# Tuning a nanobody against a NIPSNAP family protein

Our target is a NIPSNAP family containing protein, or possibly one domain of it: MRVFQLRTYTLKTPEAAAQYAEIWYAHITSLKAFHIQTHGVFQPLAHERQVIALVSYPENADVPALGAAYMSSDAFRADMAGFDIAMIEKVEETLLGALPASPLQ

Here is our starting nanobody, with both chains numbered sequentially: QVQLVESGGGLVQAGGSLRLSCAASGSTSNIYLMGWYRQAPGKQRDFLAVITFVGSTNYADSVKGRFTISRDNAKNTAYLQMNSLKVEDTAVYYCAAKSLSPDRPDYWGQGTQVTVSS

Modelled complex:
């Protein structure tokens, strides 16, 4: 069973959030090389400064280690090129197991 | 520009502990990774540990369970706690940082000697 994670990025401005949302076109592809699947990328309708991503990891993944390996990669750096990382105010992460009723498994 | 200064190296007996510090100064706002490497005489520089700007960590198998990387965002400082030290841990230890700044992506410290005696 894959392990899911809800990732909530809070950006300092709506413009930075829009810019970061565009980066996710590249992140979806670059994450695949690390066997991290993206199931959705969202903007909360009531919060213009946030980007939310739902991802999943292989069932045996050391999630912190795999995330650090991805962020250490040339692909991650290329995805983030030109983005001011200081505009990321907060990243919230919640690990999730799929319930039997879930369409995502 | 970013400057990295390591401290906390020295001589320690096998089985002992040592804590290394790496203080980053200068244009630090776009540093997204900090890590530790080591190089013994005549060997390649080996990866030890990395910590991301969100706090995720990864370790080399050779030090997992014995070494712990951490960071203090307010001080722009990364730490390497080294426990259960072995003679084979003797090396020069280097701090490294990666930045998203287009003019200088990688920074290295000058290194600090760690010597583990039997």
């Amino acid at each position: 069973m894959r392990v899911f994670q809800l990732r909530t990025y809070t950006l300092k401005t709506p413009e930075a959030a829009a810019q970061y949302a565009e980066i996710w076109y590249a992140h979806i592809t670059s994450l695949k090389a690390f066997h991290i699947q993206t199931h959705g990328v969202f903007q909360p309708l009531a919060h213009e400064r946030q980007v939310i991503a739902l991802v999943s990891y292989p069932e045996n993944a050391d999630v912190p280690a795999l995330g650090a390996a991805y962020m250490s990669s040339d692909a991650f750096r290329a995805d983030m090129a030109g983005f001011d990382i200081a505009m990321i105010e907060k990243v919230e992460e919640t690990l999730l197991g799929a319930l039997p009723a879930s369409p995502l498994q | 520009q970013v400057q990295l200064v390591e401290s906390g190296g020295g001589l320690v007996q096998a089985g002992g502990s040592l804590r290394l510090s790496c203080a980053a100064s200068g244009s630090t706002s776009n540093i997204y990774l900090m890590g530790w490497y080591r190089q013994a005489p005549g060997k390649q520089r080996d990866f030890l540990a990395v910590i991301t700007f969100v706090g995720s960590t990864n370790y080399a198998d050779s030090v997992k369970g014995r070494f712990t990387i951490s960071r203090d965002n307010a001080k722009n400082t990364a730490y390497l706690q080294m426990n259960s030290l072995k003679v084979e841990d003797t090396a020069v230890y280097y701090c490294a940082a990666k930045s998203l700044s287009p003019d200088r992506p990688d920074y290295w410290g000058q290194g600090t000697q760690v010597t583990v005696s039997s």

Every structure you will hear about is a prediction, and each verdict on binding comes from assessing those computed interfaces, with nothing measured at the bench.

## T52I, F53Y and L100P

We begin with T52I and F53Y in the nanobody's CDR2 and L100P in CDR3, and predicted affinity decreases sharply. In the starting design, T52 rests against the target's helical residues A68 and M71, F53 against target M71, I85 and I88, and L100 against target M80 and I85. The variant cannot be placed reliably, so we have no new contacts to inspect. Three hydrophobic contact points change together, and any of them could be responsible. The starting design remains the current lead.

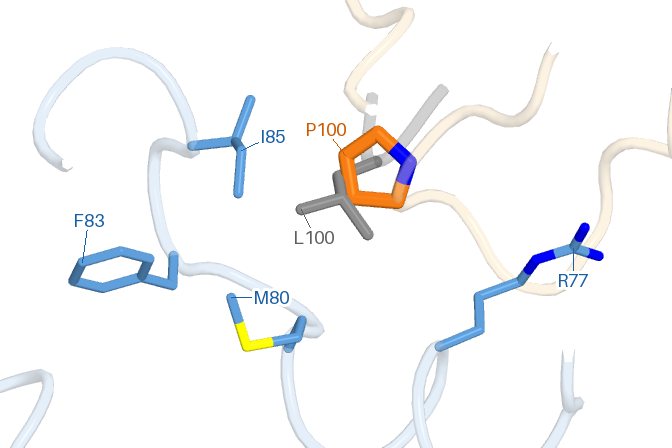
L100P is shown near target R77, M80, F83 and I85, with the old side chain in gray, the new one in orange and target residues in blue. Dashes in these pictures mark polar contacts in a single prediction; the text follows the consensus of the predictions, so the two can differ.

## L100I and P105K

Next come L100I and P105K, both in CDR3, and this variant is predicted to bind worse. Originally, L100 lies against target M80 and I85, while P105 just grazes target R77. The new binding geometry is uncertain. Isoleucine branches closer to the backbone than leucine, and lysine may bring positive charge near an arginine, so both are plausible culprits. We keep neither.

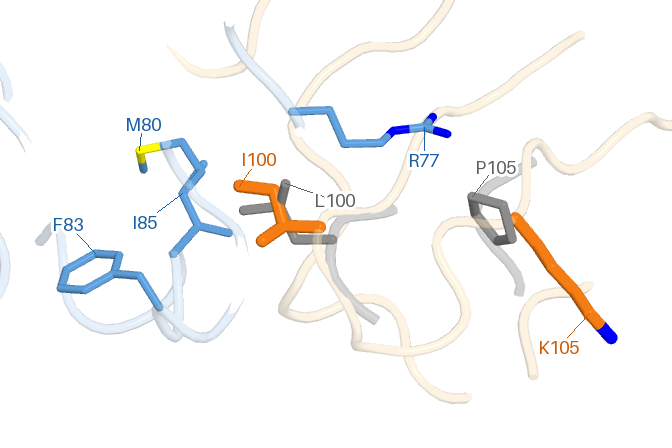
L100I and P105K are shown with target R77, M80, F83 and I85.

## S29M

Now take S29M in CDR1. It is predicted to weaken binding greatly. The serine only brushes target I85 and A86, and with methionine there is no dependable model of the complex. Perhaps the longer side chain disturbs the loop, but such light contacts do not explain so large a loss. The serine stays.

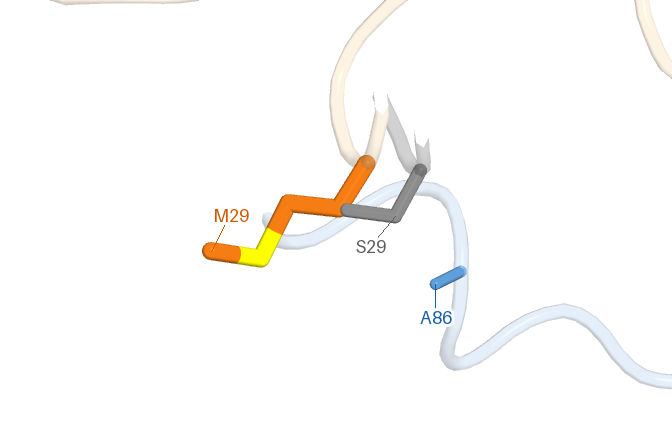
S29M is shown beside target A86.

## Y32F and N58V

Pairing Y32F in CDR1 with N58V in CDR2 gives a much poorer predicted binder. In the current lead, Y32 leans on target F76, and N58 on target A65. Both substitutions remove a polar group, which might seem harmless beside nonpolar partners, yet the nanobody no longer settles into a credible position. This variant cannot separate the two effects, and we set it aside.

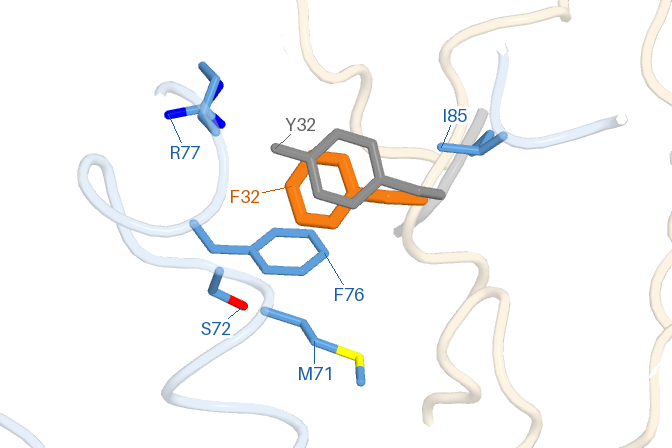
Y32F is shown with target M71, S72, F76, R77 and I85.

## T52S, V54I and P105D

With T52S and V54I in CDR2 and P105D in CDR3, predicted affinity is about the same. Shrinking T52 to serine gives up its packing on target A68 and leaves only a faint touch on M71. The nanobody's F53 also loses M71. In return, I54 reaches M71 while keeping valine's contact with target V91, and D105 lies against target R77, which proline hardly reached. The gains and losses may simply cancel, and the current lead is unchanged.

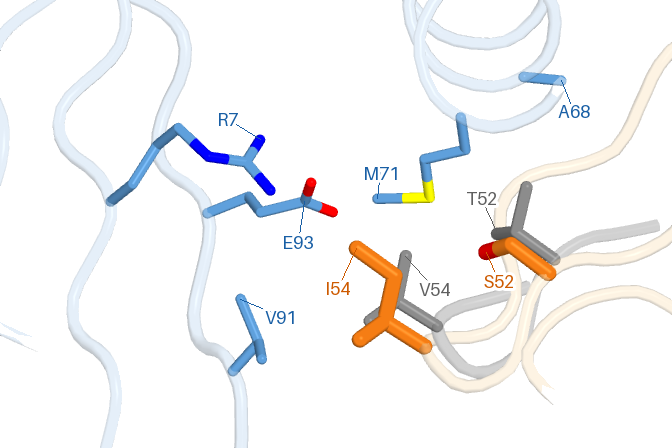
V54I and T52S are shown with target R7, A68, M71, V91 and E93.

## N30I and Y32D

Back in CDR1, the combination of N30I and Y32D is predicted to bind far worse. N30 normally sits against target I85 and hydrogen-bonds to its backbone, while Y32 contacts target F76. We get no trustworthy arrangement for the variant. Still, an isoleucine side chain cannot make a hydrogen bond, and aspartate would put a charge beside an aromatic ring, so either could be costly. Both are dropped.

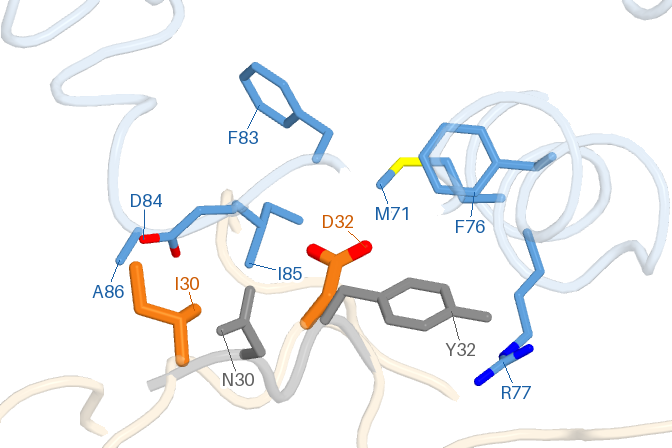
N30I and Y32D, laid onto the earlier design's pose, are shown with target M71, F76, R77, F83, D84, I85 and A86.

## F53W

What about F53W, alone in CDR2? Predicted binding is essentially unchanged. Tryptophan meets the same target residues as phenylalanine: M71, I85 and I88. This hydrophobic patch apparently accommodates a larger ring here, but the extra size finds no new partner. We stay with phenylalanine.

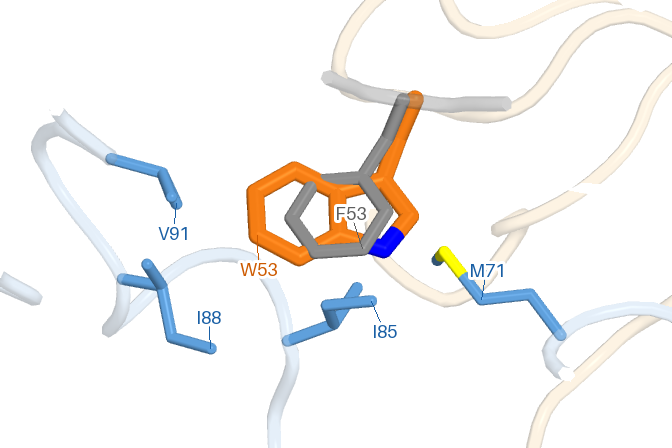
F53W is shown with target M71, I85, I88 and V91.

## V54I, K98F and P105D

This variant combines V54I in CDR2 with K98F and P105D in CDR3, and it is predicted to bind about as well as the current lead. The nanobody shifts on the target, so that position 54 moves from target V91 to I88 and K90. F98 presses on target S72, which lysine only skimmed, and D105 forms a backbone hydrogen bond to target R77, where proline had little contact.

Elsewhere, the nanobody's Y32 gains a hydrogen bond to the backbone of target M71, and its framework residue F47 meets target A65 and A68. However, T52 loses both A68 and M71, and F53 loses M71. The shift seems to trade one set of contacts for another, and we carry nothing forward.

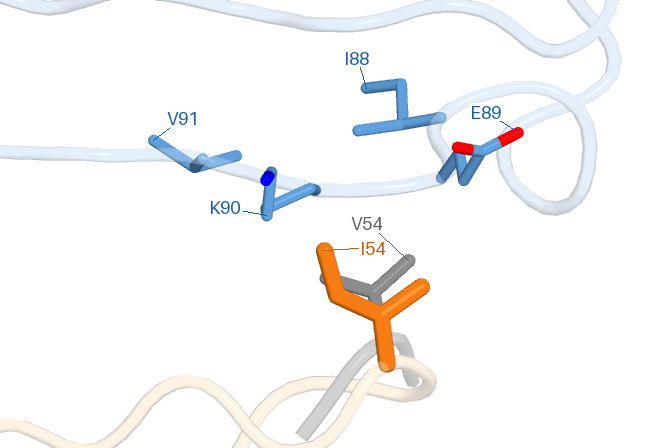
V54I is shown with target I88, E89, K90 and V91, with the old binder laid onto the new pose.

## F53Y

With F53Y by itself, predicted affinity decreases steeply. Phenylalanine lies against target M71, I85 and I88, whereas the tyrosine variant has no well-defined placement. Since tryptophan is tolerated, bulk alone is an unlikely cause. More probably, a hydroxyl at the tip of the ring is poorly suited to this greasy patch. That could also be enough to explain our first variant, which contains the same substitution. F53 stays.

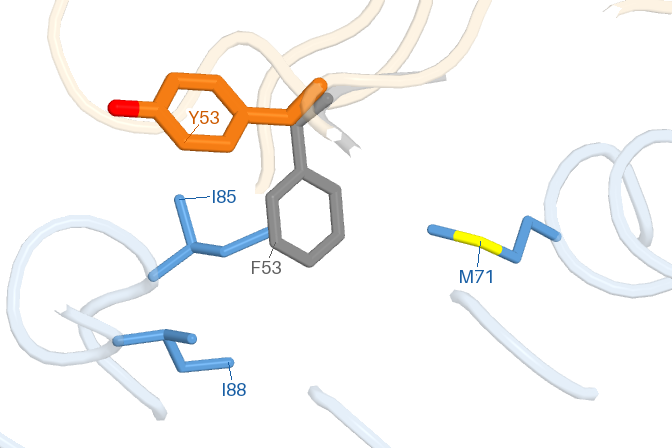
F53Y, laid onto the earlier design's pose, is shown with target M71, I85 and I88.

## Y32F

Y32F, now on its own in CDR1, makes a far poorer predicted binder. Tyrosine contacts target F76, and although phenylalanine keeps the ring, the modelled complex becomes unreliable. The original contact does not explain this sensitivity. We do learn that the earlier pair needs no contribution from N58V to fare badly. The current lead stands.

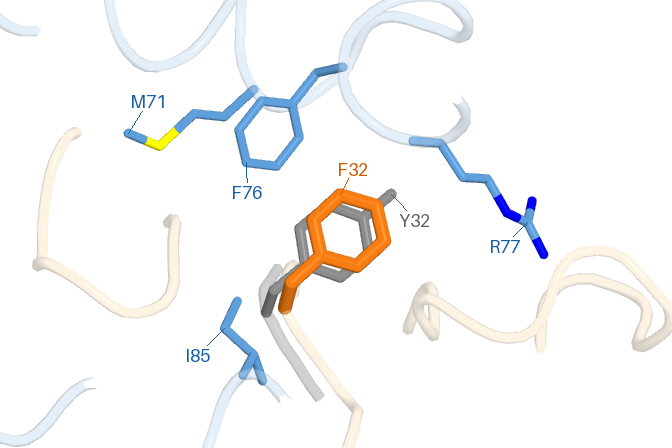
Y32F is shown with target M71, F76, R77 and I85.

## Y32Q and S56A

Y32Q in CDR1 together with S56A in CDR2 is predicted to weaken binding drastically. Before the change, Y32 rests on target F76 and S56 on target P64. Afterward, we cannot say with confidence where the nanobody sits. A polar amide may be a poor partner for F76, but the loss of the serine hydroxyl could matter too. Neither is retained.

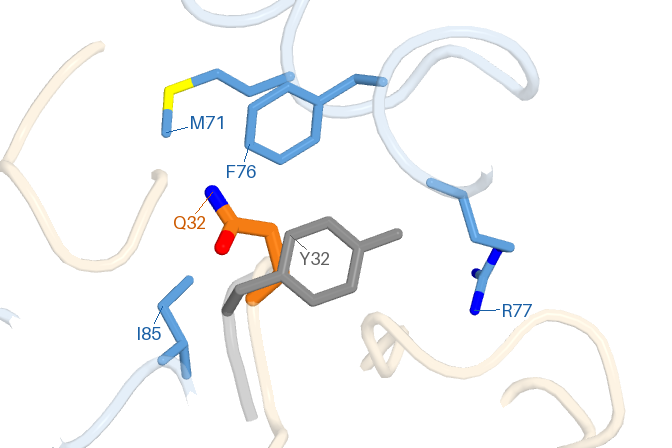
Y32Q is shown with target M71, F76, R77 and I85.

## L100M

Turning to L100M in CDR3, we see a large decrease in predicted affinity. Leucine nestles against target M80 and I85, and the methionine variant yields no convincing complex. Both side chains are hydrophobic, so I would infer that leucine's particular branched shape matters. That fits the earlier variants carrying proline or isoleucine here, though both have other substitutions. We keep leucine.

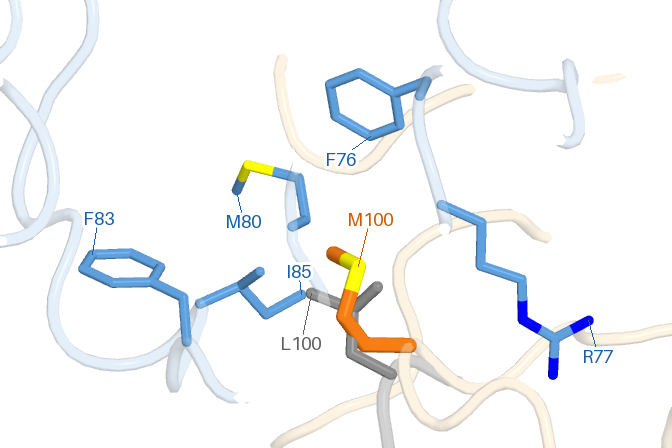
L100M is shown with target F76, R77, M80, F83 and I85.

## Y32L, T57Y and K98Q

Here each CDR receives a substitution, Y32L, T57Y and K98Q, and the variant is predicted to bind better. L32 preserves the contact with target F76. T57 had a backbone-to-backbone hydrogen bond with target A65; Y57 keeps it, adds one with P64 and also rests against that proline. Q98 hydrogen-bonds to target R77, whereas lysine merely grazed S72. A neutral amide is plausibly a better neighbor for arginine than another positive charge.

Around them, the nanobody's V54 gains target M71 and S56 gains G67, while L33 loses M71 and S101 loses its backbone hydrogen bond to R77. No single substitution can take the credit, but position 32 evidently can do without a ring or a hydroxyl in this setting. All three go forward in the new current lead.

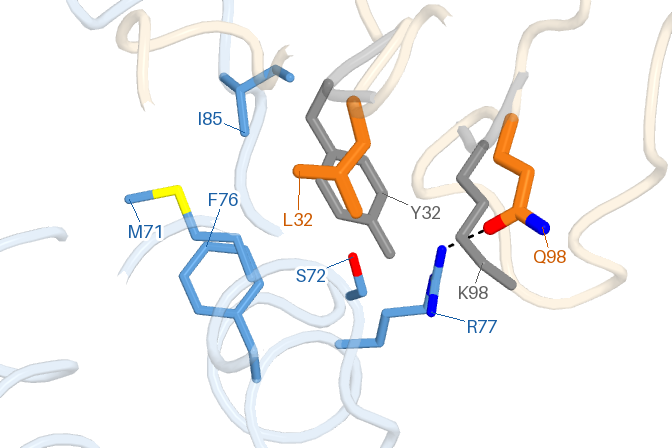
Y32L and K98Q are shown with target M71, S72, F76, R77 and I85.

## L32M and F53S

On this background we try L32M in CDR1 and F53S in CDR2, and predicted affinity decreases markedly. L32 was contacting target F76, and F53 was covering M71, I85 and I88. The variant's placement is too uncertain to read. A small polar serine would probably leave that patch uncovered, although the methionine may also contribute. We discard both.

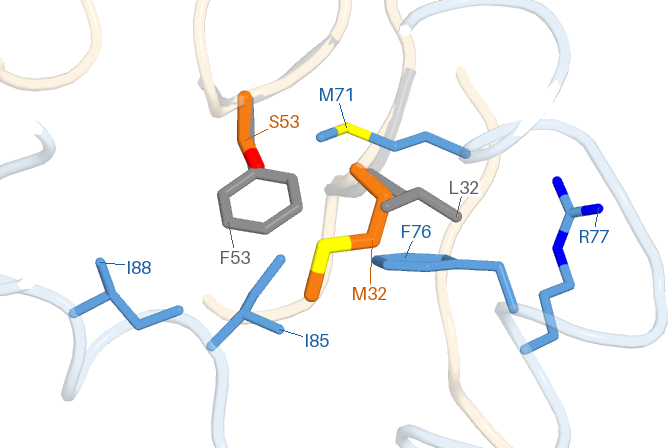
L32M and F53S, laid onto the earlier design's pose, are shown with target M71, F76, R77, I85 and I88.

## F53W, S99R and R104K

F53W in CDR2, joined by S99R and R104K in CDR3, is predicted to bind much worse. In the current lead, F53 contacts target M71, I85 and I88, and S99 lightly touches target R77. R104 forms a salt bridge with target D74, while also lying against the like-charged R77. No reliable structure emerges for the variant. Tryptophan was neutral on the starting design, so one suspect is the new arginine at 99, which could repel R77, but this is not isolated. The current lead holds.

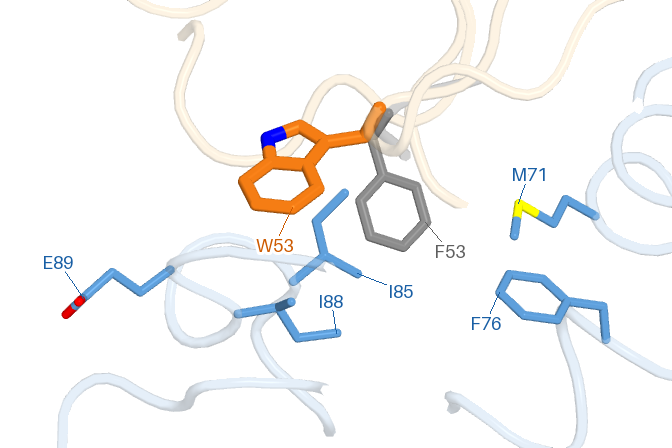
F53W is shown with target M71, F76, I85, I88 and E89.

## P102D

The single CDR3 substitution P102D is predicted to strengthen binding. Proline has no consistent contact with the target, whereas D102 makes a backbone hydrogen bond to target R77. Removing the proline ring may let the loop adjust, and a negative charge should suit the neighborhood of an arginine, although no salt bridge appears. This time we can credit one substitution, and it joins the current lead.

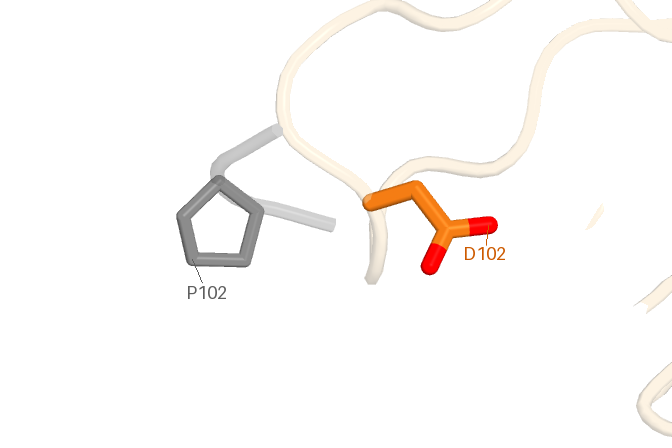
P102D is shown with the old binder laid onto the new pose, and no target residue is close enough to be drawn.

## R104K and P105Y

Staying in CDR3 with R104K and P105Y, we find that predicted affinity increases. In the lead carrying D102, R104 scarcely reaches target D74, but K104 forms a salt bridge with it. Neither proline nor tyrosine at 105 holds a steady target contact. Meanwhile, the nanobody's framework K64 loses a salt bridge with target D62.

The new charge pair is a tempting explanation, but tyrosine could act through loop shape, and R104K also belongs to an earlier variant with much weaker predicted binding. We carry the two forward together as the current lead.

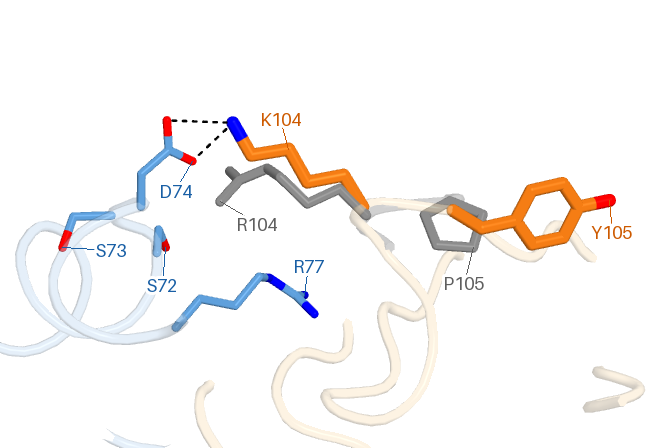
R104K and P105Y are shown with target S72, S73, D74 and R77.

## S99Y and L100W

S99Y and L100W put two aromatic rings into CDR3, giving a substantially poorer predicted binder. In the current lead, S99 and L100 both make backbone hydrogen bonds to target R77, and L100 also fits against R77 and M80. The variant has no credible binding geometry. The bulky rings may push the loop away from R77, though we cannot say which matters more. Neither is kept.

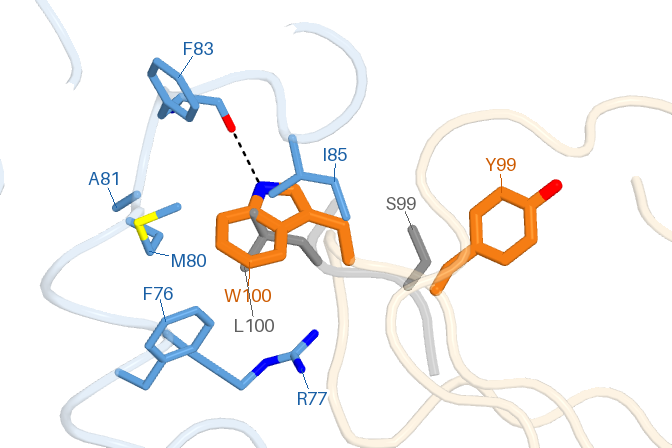
L100W and S99Y are shown with target F76, R77, M80, A81, F83 and I85.

## What this target wants from a binder

The best design overall carries Y32L, T57Y, K98Q, P102D, R104K and P105Y. It is predicted to bind far better than the start, with a confidently modelled interface.

Here is its sequence: QVQLVESGGGLVQAGGSLRLSCAASGSTSNILLMGWYRQAPGKQRDFLAVITFVGSYNYADSVKGRFTISRDNAKNTAYLQMNSLKVEDTAVYYCAAQSLSDDKYDYWGQGTQVTVSS

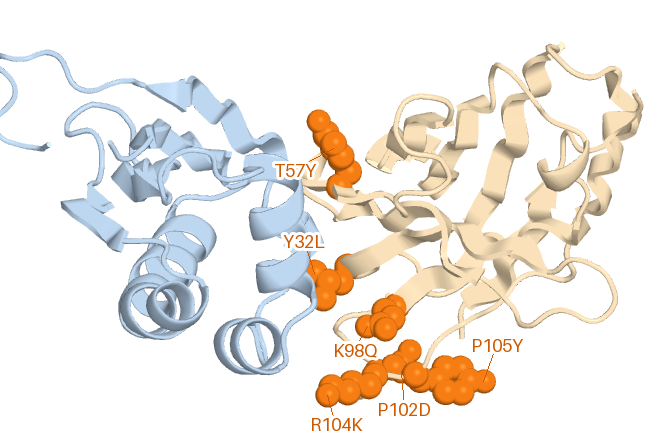
The whole final complex is shown with the target in pale blue, the binder in pale orange and the side chains that differ from the start as orange spheres.

The predictions favor well-shaped hydrophobic side chains against the target's nonpolar surface. The nanobody's F53 now meets target F76, I85 and I88, with L32 also on F76, V54 on M71 and V91, and L100 on M80. T52, S56 and N58 line the target helix from A65 to M71, while Y57 pairs its backbone with P64 and A65.

They also favor polar partners around that surface. The nanobody's N30 hydrogen-bonds to target D84 and the backbone of I85, and K104 supplies a positive charge for D74. Target R77 is held by backbone hydrogen bonds from S99, L100 and D102, with aspartate at 102 the one gain demonstrated on its own.

Finally, the predictions argue against tyrosine at 53, phenylalanine at 32, and methionine at 29 or 100, each costly alone. With less certainty, they discourage bulky residues at 99 and added positive charge near target R77. Even a conservative substitution can undo this modelled interface, so shape deserves as much attention as chemical class.